# Fitting a Minibinder to a Marinomonas PilZ Protein

A lysine on a strand of the target meets both the first helix of a 63-residue minibinder and the loop that follows it, offering a hydrocarbon stem and a charged tip. The target is a PilZ domain-containing protein from an unclassified Marinomonas. All structures here are modelled, and the binding effects are computed from them, not measured.

Target sequence: MENVEEIGFTYESSNKRNAVRVDTHGYPLVFHIDSETRFNCTDLSFTGCSLADTPQYELDTLVKFVVTYKGKKVGALIGKMVYARPESTSWQFTKTQEKVQEFIEKFVLQVQKIELKKEAEKRRAEKEAEFLAQDDDDLEPK

Starting binder: NKLEEIKRNFKAGQMKIYEKFIDELDELGDDPSDKALKKLYKKHDKKLRKLEKEKDKLMKENQ

Here is the predicted structure of the unmutated complex.
Amino acid sequence: MENVEEIGFTYESSNKRNAVRVDTHGYPLVFHIDSETRFNCTDLSFTGCSLADTPQYELDTLVKFVVTYKGKKVGALIGKMVYARPESTSWQFTKTQEKVQEFIEKFVLQVQKIELKKEAEKRRAEKEAEFLAQDDDDLEPK
Amino acid sequence: NKLEEIKRNFKAGQMKIYEKFIDELDELGDDPSDKALKKLYKKHDKKLRKLEKEKDKLMKENQ
């Protein structure tokens, strides 16, 4: 089963990393076009992001960004605009400095871990509430 | 046909300017001064404006 496991591992691992997208609202992750123009990142994956309150860029527009986190420079990347909404635009990274890619991957995985913990806790609380409501219906009077 | 080639050449030129920006940003170090960074942005913007003007001229000539 060498081919199945090797293929599955490589394909799934790569696909999982590329498919992971996390909500970054509230994190101080900022993309700068220049010293005066900057946008908050609202979601992030290994290969792309969304930025709040941007101009309505045309499809396939190329922009270079300097990325900061908590006000400190992480590095630069080049994005291509792939989708526009009235209040945000989405970008595919076409070239990313190695140190920025390392930061993005670590950051995405950390946020994903936090989100999975929150979801597990929410499901546990929902099951507990459902169980307690059923017990209240079946409880003996008094 | 010609219009698509002009657009493709413009994007190729953009990428070269952006890649040079990235290299020059790295040369400034991990915590560049605001002044050094502003100078780098100005230099980069000037190159982009020149490239865009050339693209616009070619697009107009080949309508």

Substitutions are always in the binder, and each mutant is compared with the parent, the best design so far.

## Mutant 1

Problem: Does Q14→R/F21→G/L25→K reduce predicted affinity?

Solution: Yes, sharply. No reliable bound arrangement emerges. In the parent's first helix, F21 rests against target K64 and V66, and L25 against V66 and K73. Losing that hydrophobic cover may be costly, and glycine may also loosen the helix.

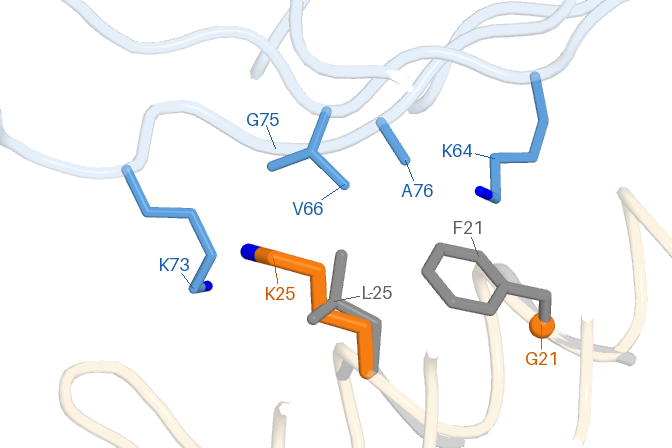
L25→K/F21→G laid onto the parent's pose near target K64, V66 and K73, with old side chains gray, new ones orange and target residues blue. Only one of the repeated predictions is pictured each time, with dashes for its possible hydrogen bonds; the discussion ignores those that don't recur across predictions.

## Mutant 2

Problem: Would Y41→F help or hurt the interaction?

Solution: Hurt, badly, in the prediction. Y41, on the second helix, lies against target I33, D34, S35 and V66. Removing only its hydroxyl leaves the binder's placement uncertain, which these contacts do not explain.

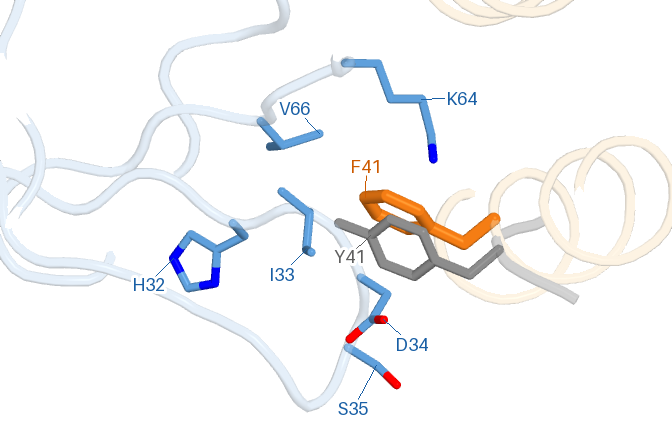
Y41→F beside target I33, D34, S35 and V66.

## Mutant 3

Problem: Is there any binding benefit from L25→D/D26→N/Y41→F?

Solution: Yes, a predicted benefit, and this becomes the parent. D25 gives up leucine's contact with target V66 but forms a salt bridge with K73 and hydrogen bonds to Q97 and the A76 backbone. N26 loses aspartate's bonds to target Q97 and K99, while F41 trades target S35 for H32. Since Y41→F alone hurts, the polar network around D25 is a plausible cause, though not an isolated one.

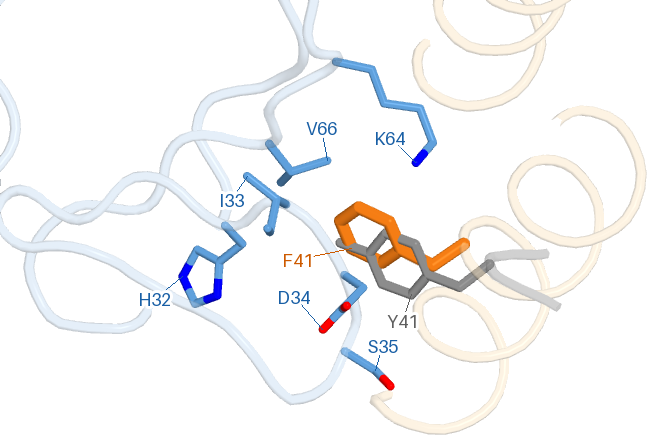
Y41→F beside target H32, I33, D34 and V66.

## Mutant 4

Problem: Does I22→F/D25→L/N26→E lower the modelled affinity?

Solution: Yes, greatly. F22 keeps isoleucine's contacts and adds target K95, and E26 still only grazes target Q97. The likelier culprit is L25, which cannot reproduce aspartate's salt bridge or side-chain hydrogen bonds.

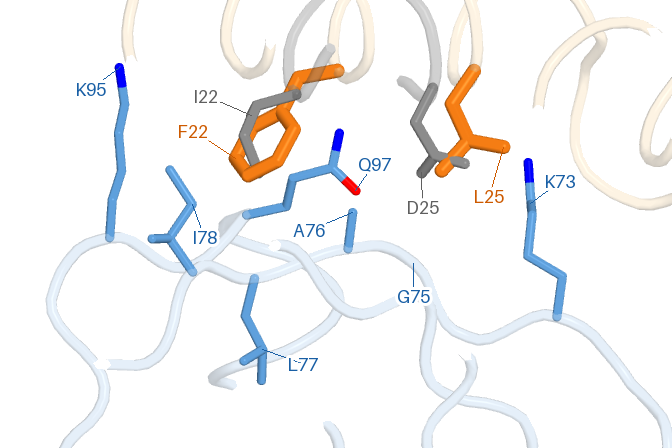
I22→F/D25→L near target K73, A76, I78 and Q97.

## Mutant 5

Problem: Would I22→M/D30→Y/F41→W help or hurt?

Solution: Hurt, by a wide computed margin. M22 shifts from target L77 toward K95 and T96, Y30 forfeits the loop's salt bridge to target K99, and the bulkier W41 loses target I33 and D34. Any of these could contribute.

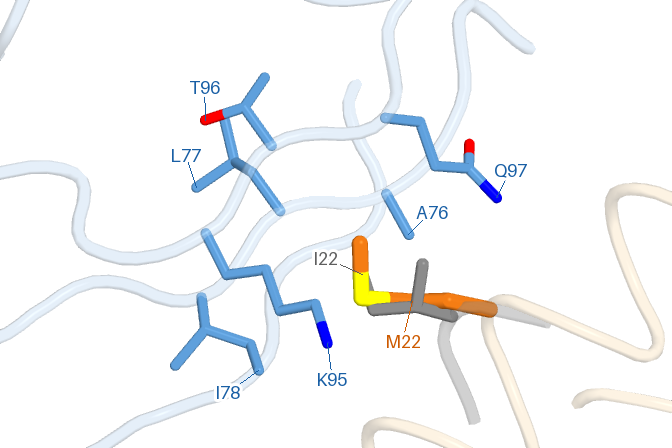
I22→M near target L77, K95 and T96.

## Mutant 6

Problem: Does binding gain anything from F21→Q?

Solution: Nothing; it is a large predicted liability. The ring spans target K64, V66 and A76, whereas glutamine reaches only K64. Binder D25 also loses its hydrogen bonds to target A76 and Q97, suggesting that the ring both covers a nonpolar patch and steadies its neighbours.

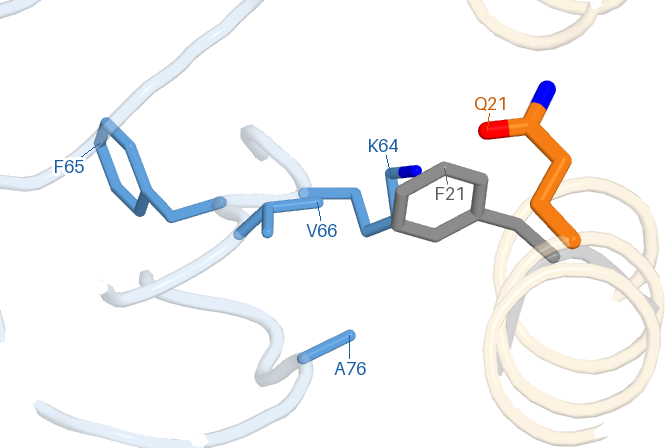
F21→Q beside target K64, V66 and A76.

## Mutant 7

Problem: Does F41→Q reduce the expected affinity?

Solution: Yes, steeply. Phenylalanine covers target H32, I33, D34 and V66, and glutamine retains only D34. A flexible amide seems a poor replacement for a broad ring against isoleucine and valine.

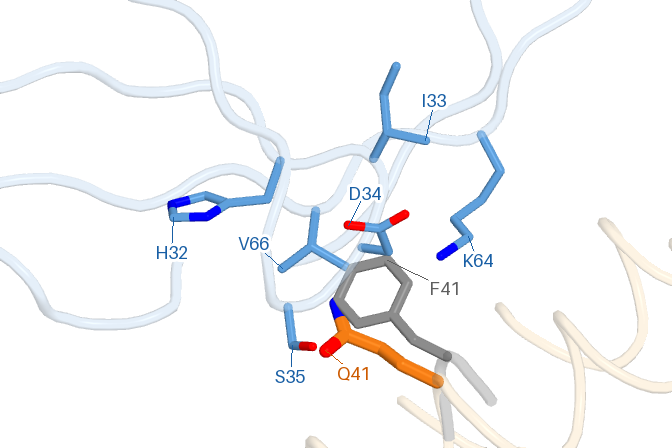
F41→Q beside target H32, I33, D34 and V66.

## Mutant 8

Problem: Would E19→M/L37→F strengthen or weaken the interaction?

Solution: Weaken it considerably, as modelled. M19 adds target I78 to its K95 contact, and F37, on the second helix, settles against target V66 and K73. Yet binder I22 and D25 both lose target A76, so the new packing may displace the old.

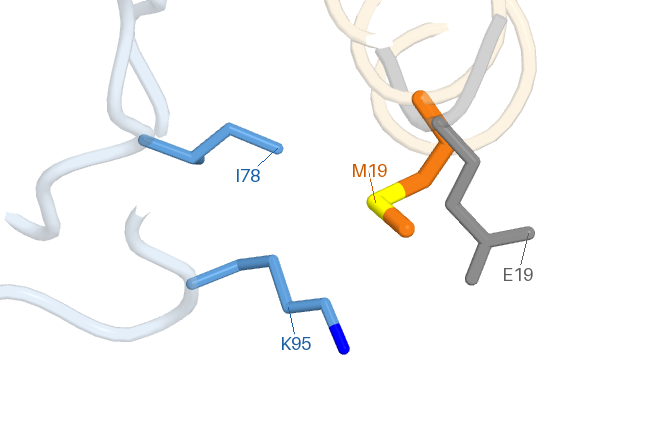
E19→M beside target I78 and K95.

## Mutant 9

Problem: Any binding benefit from E19→D/D25→K/F41→N?

Solution: None. It is a severe predicted liability, with no dependable complex to inspect. K25 would put positive charge beside target K73, N41 removes the ring, and D19 shortens the reach toward target K95.

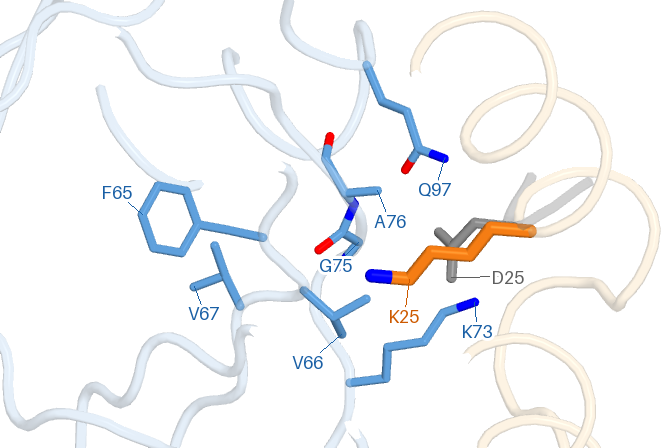
D25→K laid onto the parent's pose near target K73, A76 and Q97.

## Mutant 10

Problem: Does F21→E/I22→S/D25→Q reduce computed affinity?

Solution: Yes, drastically, and the binder cannot be placed with confidence. Polar side chains replace the hydrophobic pair covering target V66, A76, L77 and I78, and glutamine lacks the charge that pairs with target K73. Probably too little anchorage remains.

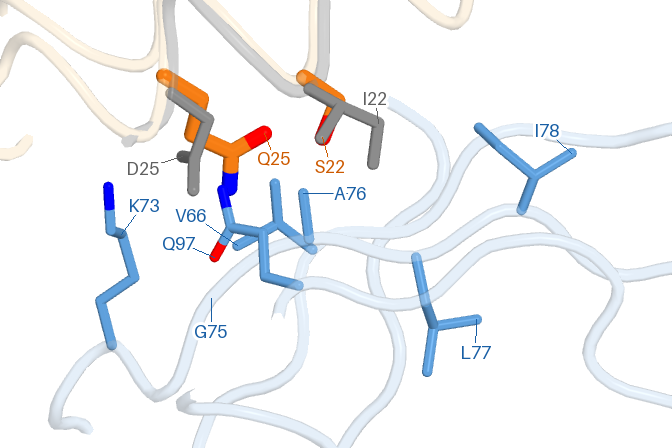
D25→Q/I22→S laid onto the parent's pose near target K73, A76, I78 and Q97.

## Mutant 11

Problem: Would I22→L help or hurt?

Solution: Help, the prediction says, making this the new parent. Leucine keeps target A76, L77, I78 and Q97 and adds K95, which also regains its salt bridge with binder E19. Moving the branch away from the backbone may suit both helix and surface, although target A76 loses its F21 contact and D25 hydrogen bond.

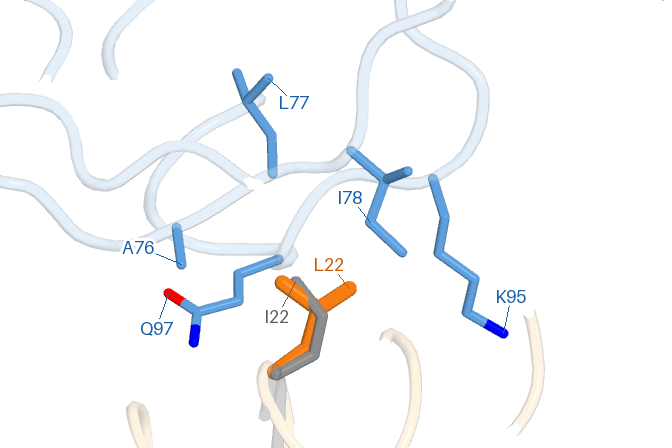
I22→L near target A76, L77, I78 and K95.

## Mutant 12

Problem: Is binding any better with K11→E/N26→H/D45→E?

Solution: No, it is predicted to be far worse. E11 loses lysine's hydrogen bond to the target D60 backbone, while H26 stays peripheral. On the second helix, E45 gives up the salt bridge to target K64 and sits near target D34, where like charges may repel.

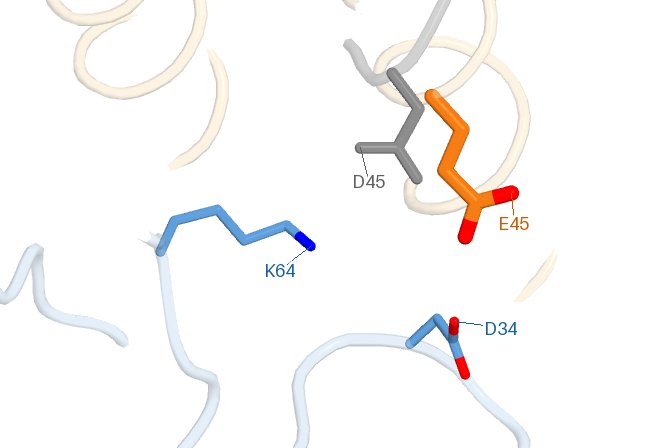
D45→E near target D34 and K64.

## Mutant 13

Problem: Does Q14→Y/G29→A lower predicted affinity?

Solution: Yes, substantially. Y14 abandons glutamine's packing and hydrogen bond with target L62, and A29 loses the loop's backbone hydrogen bond to target K73. Glycine may permit a turn that alanine resists, but the two effects cannot be separated.

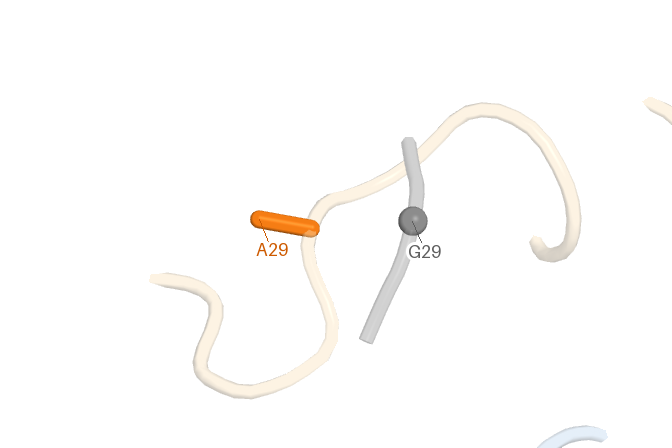
G29→A, with no target residue near enough to draw.

## Mutant 14

Problem: Would D25→I help or hurt the interaction?

Solution: Hurt, heavily, in the model. Isoleucine leans on target V66 and K73 but sacrifices the K73 salt bridge and the hydrogen bonds to K73 and Q97. This lone substitution suggests that polar pairing outweighs hydrophobic contact here.

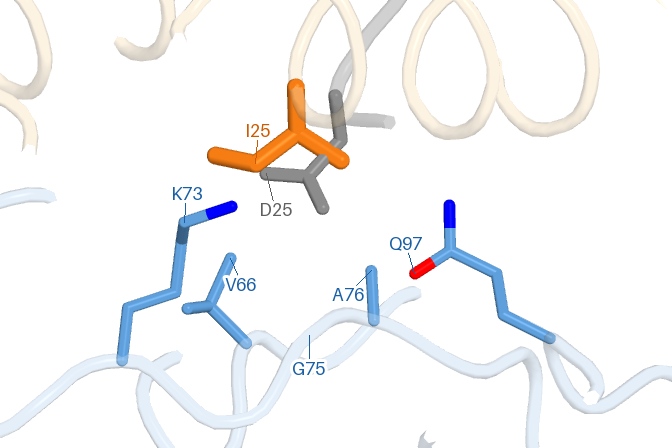
D25→I near target V66, K73 and Q97.

## Mutant 15

Problem: Any binding benefit from L22→F/L28→I?

Solution: None; the predicted cost is large, and no convincing docking appears. L28 only brushes target K73, whereas L22 nestles against target A76, L77 and I78. Crowding is possible, but F22 docks in mutant 4, so the cause remains unclear.

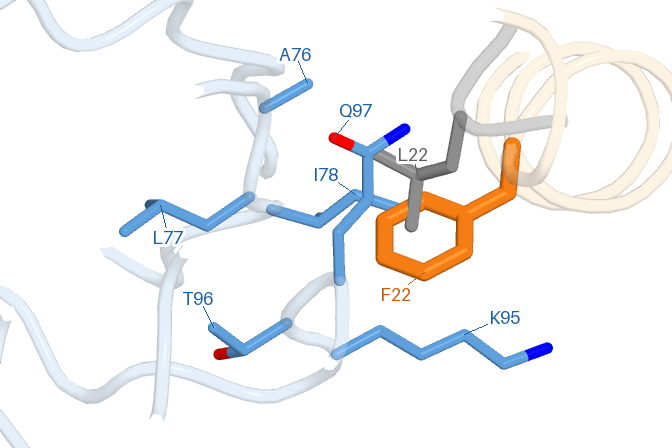
L22→F near target A76, L77, I78 and K95.

## Mutant 16

Problem: Does K11→T/N26→E reduce affinity?

Solution: No, it raises the predicted affinity, and both substitutions carry forward. T11 loses the hydrogen bond to the target D60 backbone, and E26, like asparagine, merely skims target Q97 and K99. Attraction to K99 might help, but the contacts do not explain the gain.

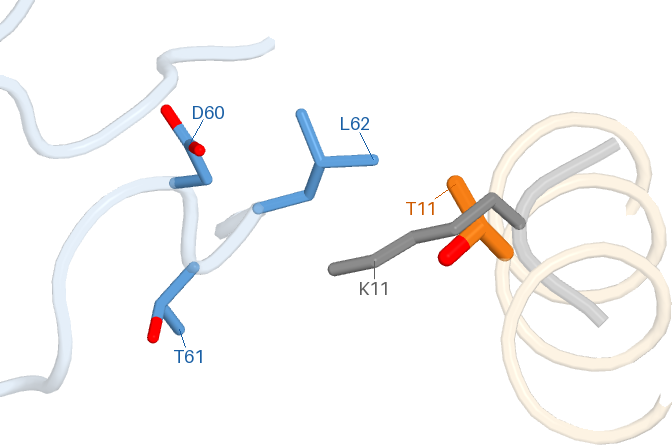
K11→T near target D60, T61 and L62.

## Mutant 17

Problem: Would F41→Y help or hurt?

Solution: Hurt, according to the prediction, so the parent stays. Tyrosine keeps target I33, D34, S35 and V66 but loses H32 and K64, and binder D45 loses its salt bridge to K64. The hydroxyl may shift the ring; mutant 2 shows that the preference depends on the surrounding sequence.

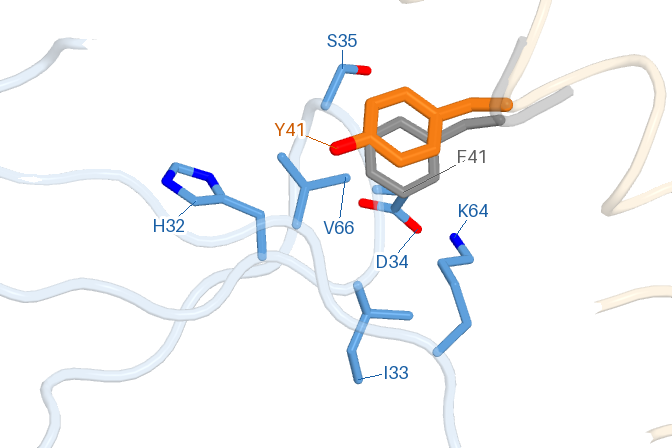
F41→Y beside target H32, D34, K64 and V66.

## What this target wants

The best design is mutant 16, predicted to bind far better than the start, from which it differs by K11→T/I22→L/L25→D/D26→E/Y41→F.

Final binder: NKLEEIKRNFTAGQMKIYEKFLDEDEELGDDPSDKALKKLFKKHDKKLRKLEKEKDKLMKENQ

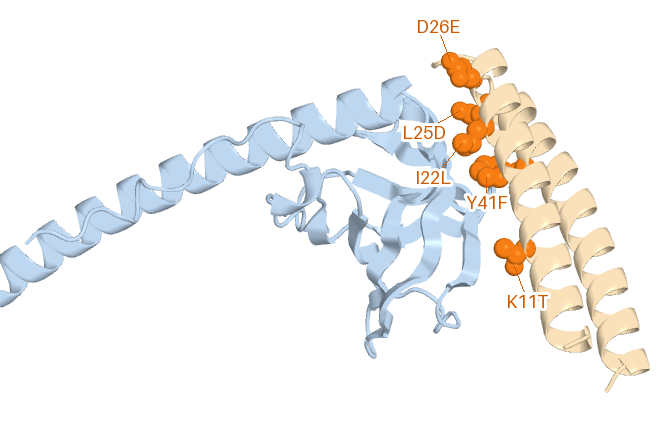
The final complex, with the target pale blue, the binder pale orange and side chains that differ from the start as orange spheres.

The predictions favor a hydrophobic core: phenylalanine at binder position 21 over target K64 and V66, leucine at 22 against target A76 through I78, and an aromatic ring at 41, preferably phenylalanine in the final setting. Binder M15 and Y18 cover target L62 and I78, though neither is varied.

Around that core they favor acids facing the target's lysines, most clearly binder D25 with K73. Binder E19, D30 and D45 pair with target K95, K99 and K64, respectively, and binder Q14 and G29 supply hydrogen bonds, but their support comes only from combined substitutions. The changes to avoid, on these predictions, are replacing the rings at 21 or 41 with polar side chains, giving up the negative charge at 25, and adding bulk at the expense of existing hydrogen bonds.